# Reshaping an antibody against a pentatricopeptide repeat protein

The starting design was an antibody Fv set against a largely helical site on a pentatricopeptide repeat-containing protein from Oesophagostomum dentatum. All structures and binding effects here were computed, not measured.

Target sequence: MMLDRGFDSNSDVFIRVLTSCMVEKREFVHAFEEWCRISSKYGTTSGSELIWERLFAMKEDPKIQAKFAGELLSHCLRYDHPFAVVANLLMSLVRMKQLEAAKQVFTKAGI

Starting design: VH: QVQLVESGAEVKKPGSSVKVSCKASGGNFGDIAYSWVRQAPGRGLEWMGRFRPSTGFLNYAQNFPGRVTITADKSTSTVYMELRSLTSDDTAVYYCARPDDYKGIDVWGQGTMVTVSS VL: AIRMTQSPSTLSASVGDRVTITCRASQTVNSWLAWYQQKPGKAPKLLIYDEDSLQSGVPSRFSGSGSGTEFTLTISSLQPDDFATYYCQQMSQLEGSTFGQGTRLEIK

This is the structural model for those sequences.
Amino acid sequence: MMLDRGFDSNSDVFIRVLTSCMVEKREFVHAFEEWCRISSKYGTTSGSELIWERLFAMKEDPKIQAKFAGELLSHCLRYDHPFAVVANLLMSLVRMKQLEAAKQVFTKAGI
Amino acid sequence: QVQLVESGAEVKKPGSSVKVSCKASGGNFGDIAYSWVRQAPGRGLEWMGRFRPSTGFLNYAQNFPGRVTITADKSTSTVYMELRSLTSDDTAVYYCARPDDYKGIDVWGQGTMVTVSS
Amino acid sequence: AIRMTQSPSTLSASVGDRVTITCRASQTVNSWLAWYQQKPGKAPKLLIYDEDSLQSGVPSRFSGSGSGTEFTLTISSLQPDDFATYYCQQMSQLEGSTFGQGTRLEIK
């Protein structure tokens, strides 16, 4: 598989395209797990915005959604600067018109 | 209904390895995460790892460093767990179970007794 | 890894009693918590998933609650069939899983 060939960690566009295919073709949990495996392997958060947007598009129990959000946040913080992680989360919330959630994240981040 | 049928009991010597099989029936195979959980006689449950065949997603418990391998064969709907470098502390019943995801594990195999003795 | 500690280790109670079993995590659980019942010689049975969601086919006298580091399983009125060992399990989709050491519920 192309991912197992040691692609450069700066292959941002390729990972984003692959992530886009995963979120369109798979159940959320499968795309989430696979993206996180790729993210860990290459030390990158490229494509995380697509996972965030897919998560906020879920028509699941808000409790379940919040728990996946917590796991994704913890994962991203291992591989990227906290400012970048929070900024990307905020942008995804705004794109998905989740303005009350965005306000809460902005407030709790101390910005 | 979904069933998990495990391989038979095994007696092993210290230093050897064991590979337990778990055949799934009555449902989809590859989209479900499978876990292995063991229980020493008179002791509690101990999670060993999980594997989702469709994505290859895999986690191992940290208390089995380098000793556990979980694999699957989609053509036979079978999940395997291999435990290497056995000691008497590995004497336990080994369960396969599904689904290992946020909805909790609701299908368990009958368990495979593995006895490690000289 | 997160350690899960159950209390009490053994609980003696009578039919009709209300009992509470506690599961405490070594750090905040930002993931999922389930409760299982196990009888001697049998595989565990799922009772509660996601802290407080009752599994299909489980009697309503079982309930779960909690968040963060402390979780409880409550049986509102014990029945003879409820004498068993109970386990909590935390599960992360990404990091793996941990069981508590178990609570044995005995007839008084």

Numbering runs sequentially along each chain. Heavy-chain R52 hydrogen-bonded to target H30 and formed a salt bridge with target E33, while heavy-chain Y102 rested against target I64 and F68. Light-chain D50, E51 and D52 faced the target's K63 and K67. Light-chain W32, Q93 and L94 covered a patch around target F32, F68 and E71, and light-chain E95 paired with target R78.

Each trial altered the best design so far, called the parent.

## 1. Light-chain S53K/Q93W

With light-chain S53K/Q93W, predicted affinity was higher. In CDR-L2, lysine gave a previously idle position a salt bridge to target D61, despite lying near the positive K63. In CDR-L3, tryptophan kept glutamine's hydrogen bonds to target E33 and E71 and laid a broader, more hydrophobic surface against V29, F32 and F68. Either could have helped, and both were carried forward.

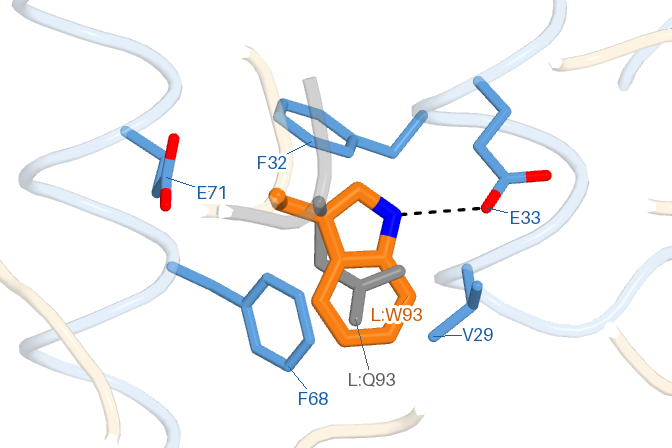
Light-chain Q93W with target V29, F32, E33, F68 and E71, showing the old side chain in gray, the new in orange and target residues in blue. In every panel, a dashed line is a polar contact in that particular model; only those that persist from model to model count as bonds in the text.

## 2. Heavy-chain R52Y and light-chain L94N

Heavy-chain R52Y with light-chain L94N was predicted to weaken binding greatly. The complex could not be modelled reliably, so the new contacts are unknown. Tyrosine lacks the charge that paired with target E33, and polar asparagine seems a poor substitute for leucine against target F32, C36 and H75.

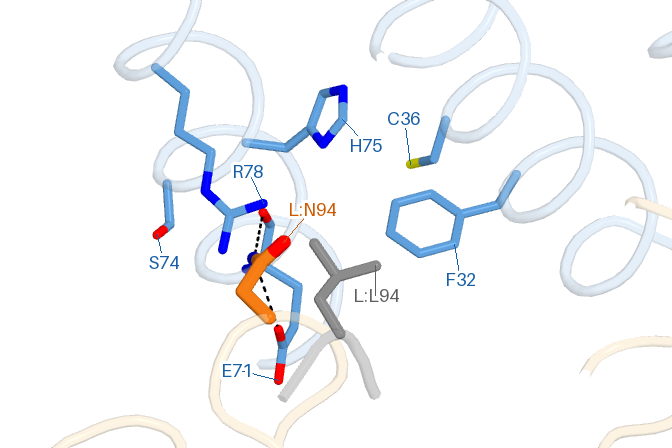
Light-chain L94N with target F32, C36, E71, S74, H75 and R78.

## 3. Light-chain W93R/E95S

Predicted affinity was lower for light-chain W93R/E95S. Arginine formed a salt bridge with target E33 but gave up the ring's contact with V29, F32 and F68, while serine lost the link to target R78. A new charge pair apparently could not make up for these losses.

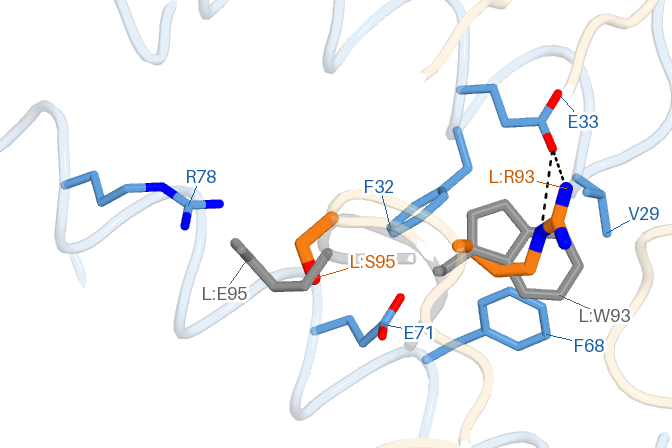
Light-chain W93R/E95S with target V29, F32, E33, F68, E71 and R78.

## 4. Heavy-chain R52Y and light-chain E51D

Combining heavy-chain R52Y with light-chain E51D was predicted to destabilize the complex severely. Again no trustworthy placement emerged. Aspartate keeps the charge that attracted target K63 and K67, though with less reach. The tyrosine, shared with trial 2, is the likelier cause, but it was never tested alone.

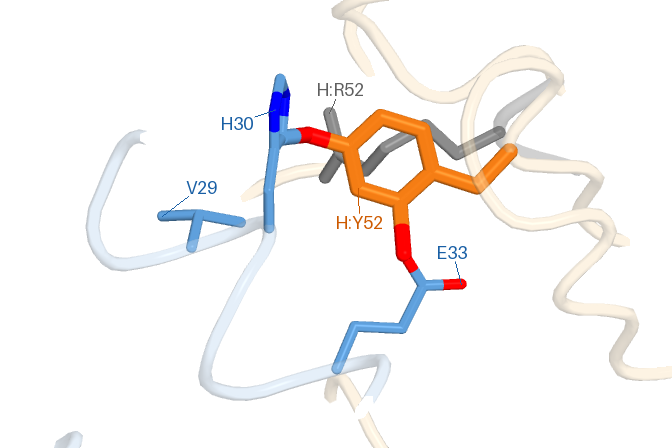
Heavy-chain R52Y with target V29, H30 and E33.

## 5. Heavy-chain R52K/S54P

Heavy-chain R52K/S54P gave much lower predicted affinity. Lysine preserved the salt bridge to target E33, and the replaced serine had only grazed the target. Yet heavy-chain T55 and light-chain W93 both lost their hydrogen bonds to E33. Proline may have distorted CDR-H2, or lysine may have supported its neighbours less well; charge alone was not enough.

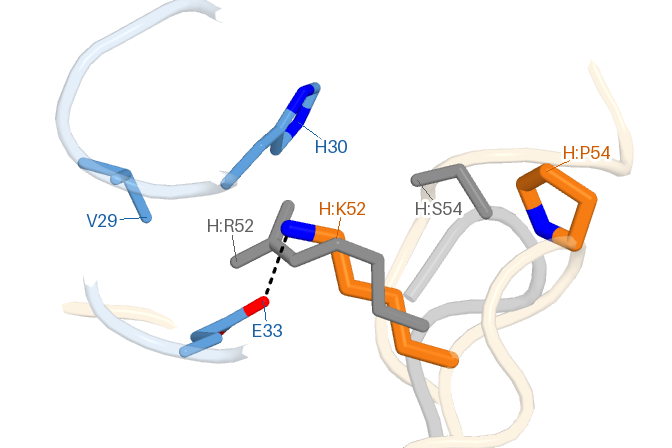
Heavy-chain R52K/S54P with target V29, H30 and E33.

## 6. Light-chain S31D/W32D

The CDR-L1 replacements, light-chain S31D/W32D, were predicted to weaken binding. Light-chain D32 bridged to target K67, but light-chain D50 and E51 lost their own bridges to it, so the added acid seems merely to have displaced them. The tryptophan's cover over target F68 disappeared, and light-chain D31 sat near the like-charged target E71.

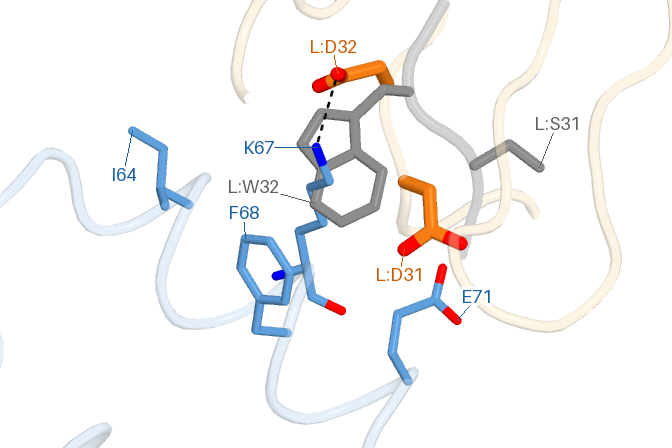
Light-chain W32D and S31D with target I64, K67, F68 and E71.

## 7. Heavy-chain Y102N and light-chain W93G

Predicted affinity fell sharply with heavy-chain Y102N and light-chain W93G. The model could not settle on a dependable arrangement. In the parent, both rings touched target F68, with the tyrosine also meeting I64 and hydrogen-bonding to E60. Removing them together probably stripped away much of the hydrophobic interface.

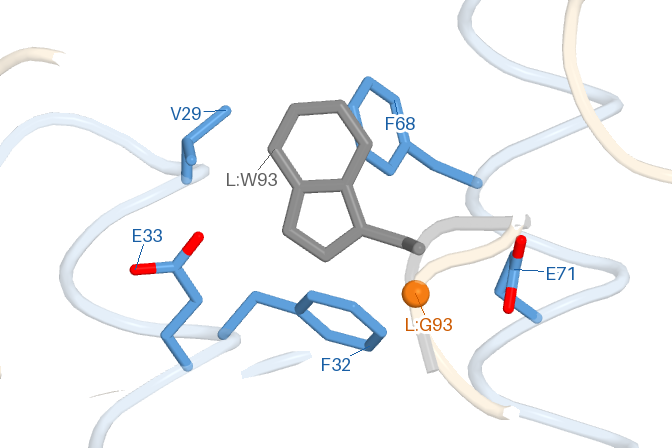
Light-chain W93G, laid onto the parent's pose, with target V29, F32, E33, F68 and E71.

## 8. Heavy-chain R52P and light-chain D52S

Heavy-chain R52P with light-chain D52S was predicted to destabilize the complex substantially. Proline, which cannot donate a hydrogen bond, lost hold of target H30 and E33, and serine gave up the salt bridge to target K63. The antibody shifted, pulling heavy-chain T55 away. Heavy-chain R50 picked up target E33, apparently without compensating.

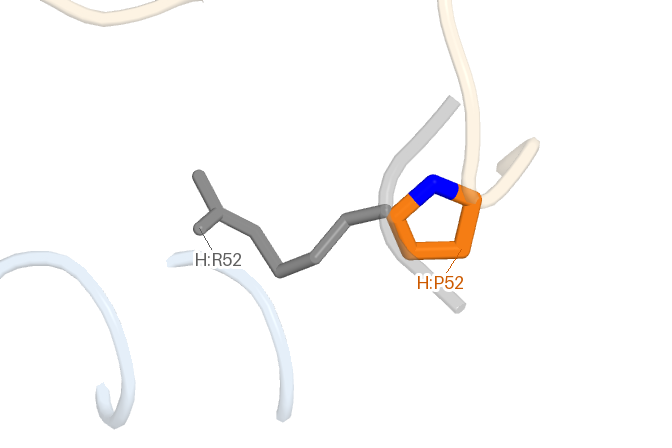
Heavy-chain R52P, with the parent laid onto the new pose and no target residue near enough to draw.

## 9. Light-chain K53D/L94Y

Light-chain K53D/L94Y lowered predicted affinity. Reversing the charge in CDR-L2 turned attraction to target D61 into likely repulsion. Tyrosine still touched target F32 and C36, but lost leucine's contact with H75 and the backbone hydrogen bond to E71, suggesting that the larger ring fitted less well.

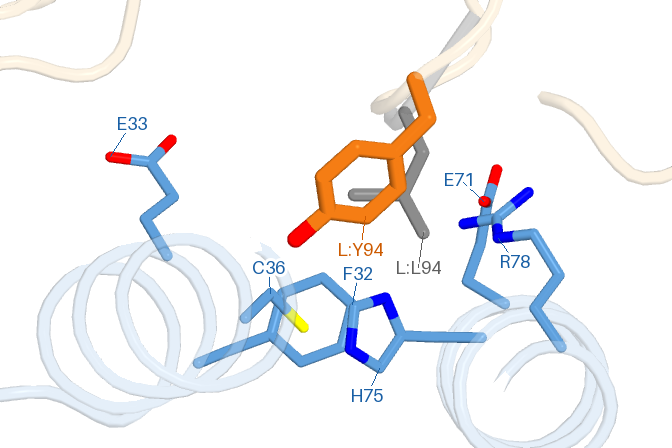
Light-chain L94Y with target F32, E33, C36, E71, H75 and R78.

## 10. Heavy-chain D31V/R52P

For heavy-chain D31V/R52P, predicted affinity was far lower. Valine stayed against target H30 but lost the backbone hydrogen bond. As in trial 8, proline made no lasting contact, the antibody moved, and heavy-chain T55 left target H30, E33 and E34. That repetition points toward the proline.

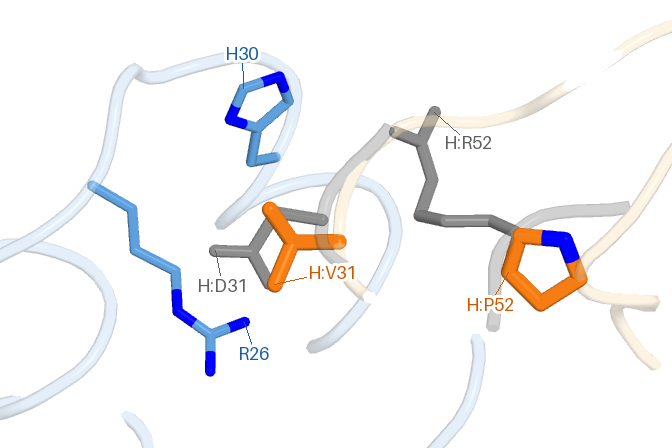
Heavy-chain R52P and D31V with target R26 and H30, the parent laid onto the new pose.

## 11. Heavy-chain R52T and light-chain E95M

Heavy-chain R52T with light-chain E95M left predicted affinity essentially unchanged, and the parent stayed. Threonine hydrogen-bonded to target E33 while heavy-chain R50 supplied a salt bridge, so arginine was replaceable, perhaps because this small polar residue kept CDR-H2 engaged. Methionine dropped the bridge to target R78, hinting that it mattered little, although gains elsewhere could have masked a cost.

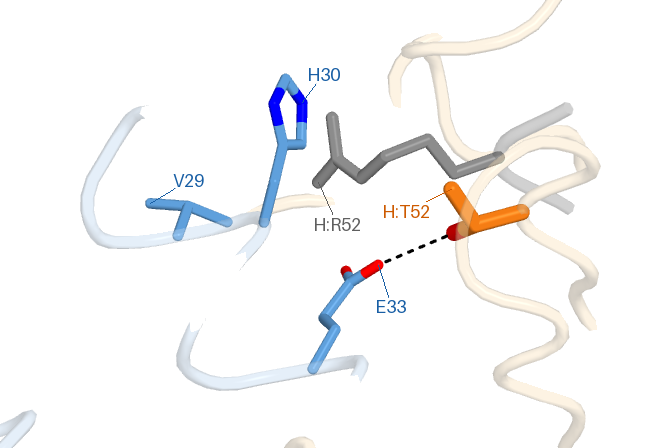
Heavy-chain R52T with target V29, H30 and E33.

## 12. Heavy-chain D31H and light-chain D50W

Together, heavy-chain D31H and light-chain D50W were predicted to weaken binding. Histidine remained against target H30 without the backbone hydrogen bond. Tryptophan reached target I64 but surrendered the salt bridge to K67, plausibly a poor exchange in such a lysine-rich spot.

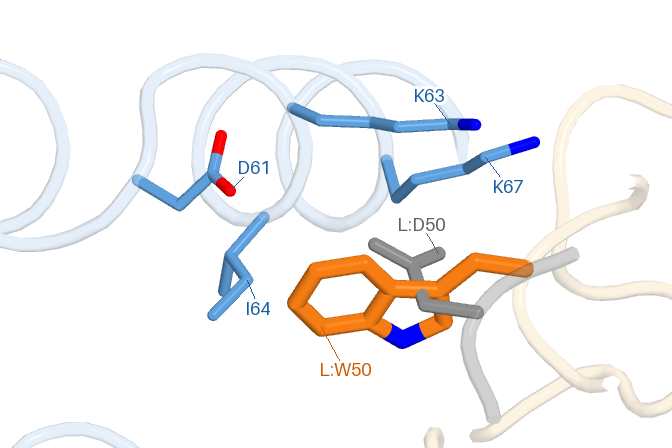
Light-chain D50W with target D61, K63, I64 and K67.

## 13. Heavy-chain Y34F/D100N

Heavy-chain Y34F/D100N was predicted to strengthen binding. Neither position, in CDR-H1 and CDR-H3 respectively, held a steady target contact before or after, so direct contacts do not explain the result. Removing a hydroxyl and a charge may have let the loops settle differently: heavy-chain R50 gained a salt bridge to target E33, heavy-chain T55 a backbone hydrogen bond to target R37, and heavy-chain D101 a contact with target V29. This became the new parent.

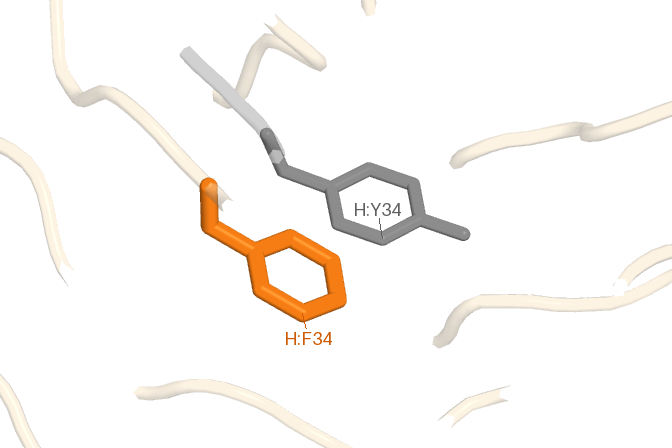
Heavy-chain Y34F, with no target residue near enough to draw.

## 14. Heavy-chain P99V and light-chain S97A

Predicted affinity was about the same after heavy-chain P99V and light-chain S97A. Neither position engaged the target in either form. Small shifts elsewhere may have cancelled out, with heavy-chain Y102 reaching target V29 and light-chain L94 leaving target C36. The parent was retained.

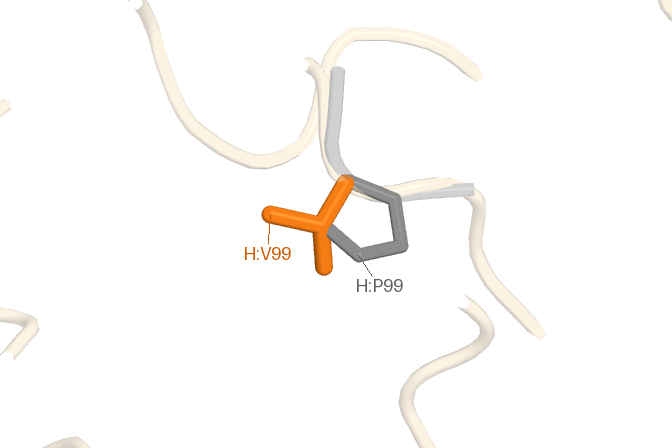
Heavy-chain P99V, with no target residue close enough to show.

## 15. Heavy-chain R52F and light-chain D52Q

Heavy-chain R52F with light-chain D52Q was predicted to weaken binding drastically. Its placement was too uncertain to read contacts from. Phenylalanine offers target E33 neither charge nor a hydrogen bond, and neutral glutamine cannot form a salt bridge with target K63. The outcome echoed the tyrosine trials at heavy-chain position 52.

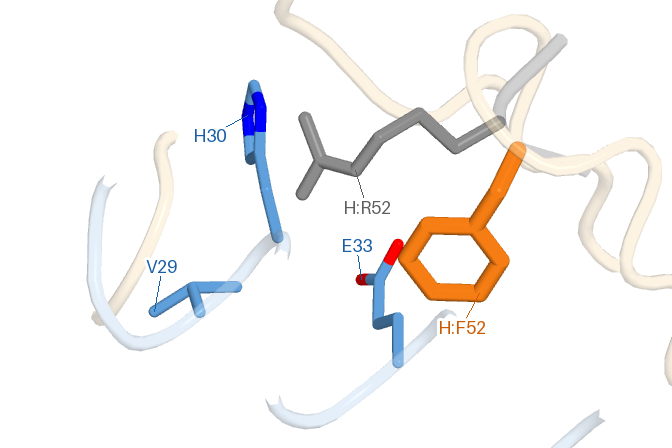
Heavy-chain R52F, laid onto the parent's pose, with target V29, H30 and E33.

## 16. Heavy-chain F57N and light-chain D50G

A large drop in predicted affinity followed heavy-chain F57N and light-chain D50G. Asparagine still touched target E33 but no longer reached C36. Glycine kept the backbone hydrogen bond to target K63 while losing the salt bridges to K63 and K67. Both the lost ring and the lost charge may have contributed.

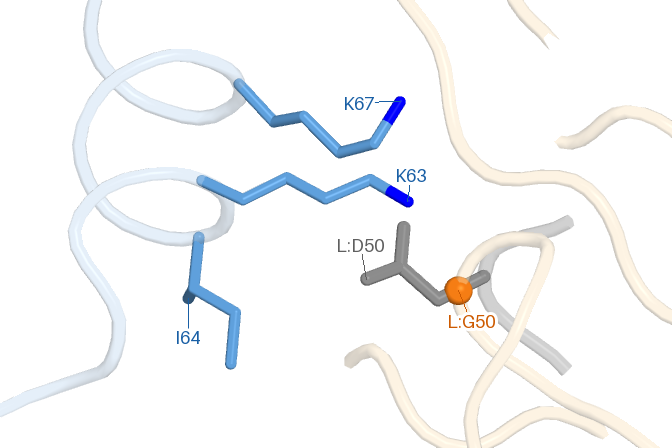
Light-chain D50G with target K63, I64 and K67.

## 17. Light-chain W32F/W93Y

Light-chain W32F/W93Y made no appreciable difference to predicted affinity. Phenylalanine stayed against target K67 and F68, losing only E71, and tyrosine reproduced the other tryptophan's contacts, including its hydrogen bond to target E33. Smaller aromatic rings therefore seemed sufficient, though the parent kept its tryptophans.

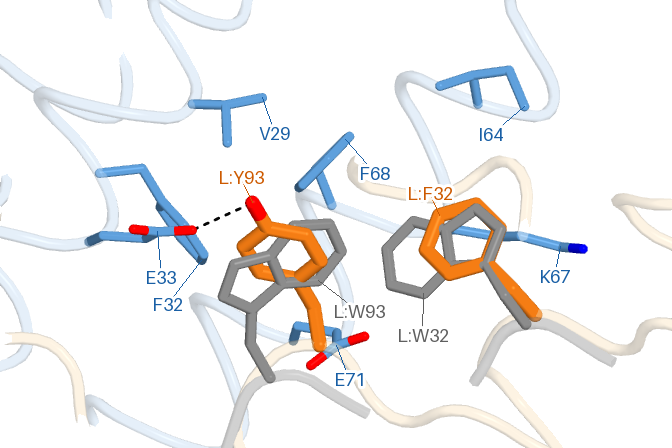
Light-chain W93Y and W32F with target V29, F32, E33, I64, K67, F68 and E71.

## 18. Light-chain S31N/E95D

With light-chain S31N/E95D, predicted affinity held roughly level. Asparagine preserved the backbone hydrogen bond to target K67, and the shorter acid still reached target R78. With the same interactions and no clear gain, neither replacement was adopted.

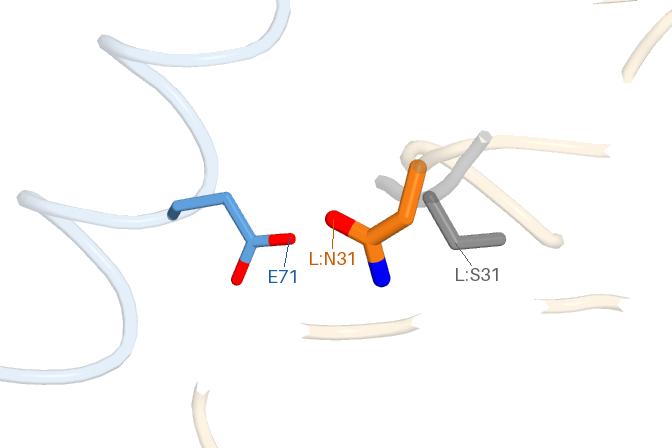
Light-chain S31N with target E71.

## The final design

The best design came from trial 13, combining heavy-chain Y34F/D100N with light-chain S53K/Q93W. Its predicted affinity was much higher than the starting design's, although its modelled interface carried only moderate confidence.

Final design: VH: QVQLVESGAEVKKPGSSVKVSCKASGGNFGDIAFSWVRQAPGRGLEWMGRFRPSTGFLNYAQNFPGRVTITADKSTSTVYMELRSLTSDDTAVYYCARPNDYKGIDVWGQGTMVTVSS VL: AIRMTQSPSTLSASVGDRVTITCRASQTVNSWLAWYQQKPGKAPKLLIYDEDKLQSGVPSRFSGSGSGTEFTLTISSLQPDDFATYYCQQMSWLEGSTFGQGTRLEIK

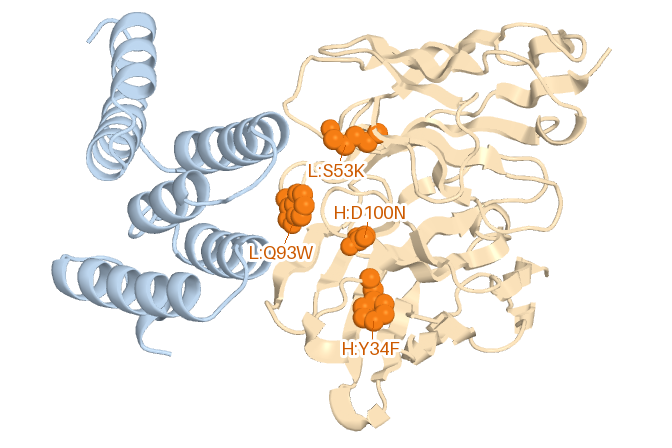
The final complex, with the target in pale blue, the binder in pale orange and side chains that differ from the start as orange spheres.

## What this target wants from a binder

Because replacements came in pairs, preferences at single positions remain inferences. The predictions favor aromatic cover over target V29, F32, I64 and F68: tryptophan or tyrosine at light-chain 93, tryptophan or phenylalanine at light-chain 32, and tyrosine at heavy-chain 102. Near target C36, they favor keeping light-chain L94 and heavy-chain F57.

Around target H30 and E33, they favor a polar network of heavy-chain R50, R52 and T55. Threonine was tolerated at heavy-chain 52, whereas every design with an aromatic ring or proline there fared far worse, as did lysine paired with a nearby proline.

In CDR-L2, they favor acids at light-chain 50 to 52 facing target K63 and K67, and lysine at light-chain 53 facing target D61. Light-chain 95 appeared more forgiving, and heavy-chain F34 and N100 were favored together despite lying outside the contact surface.

Above all, the predictions favor avoiding charged or tiny side chains in place of the central rings, extra acids beside target E71 or D61, and changes that pull CDR-H2 away from target E33.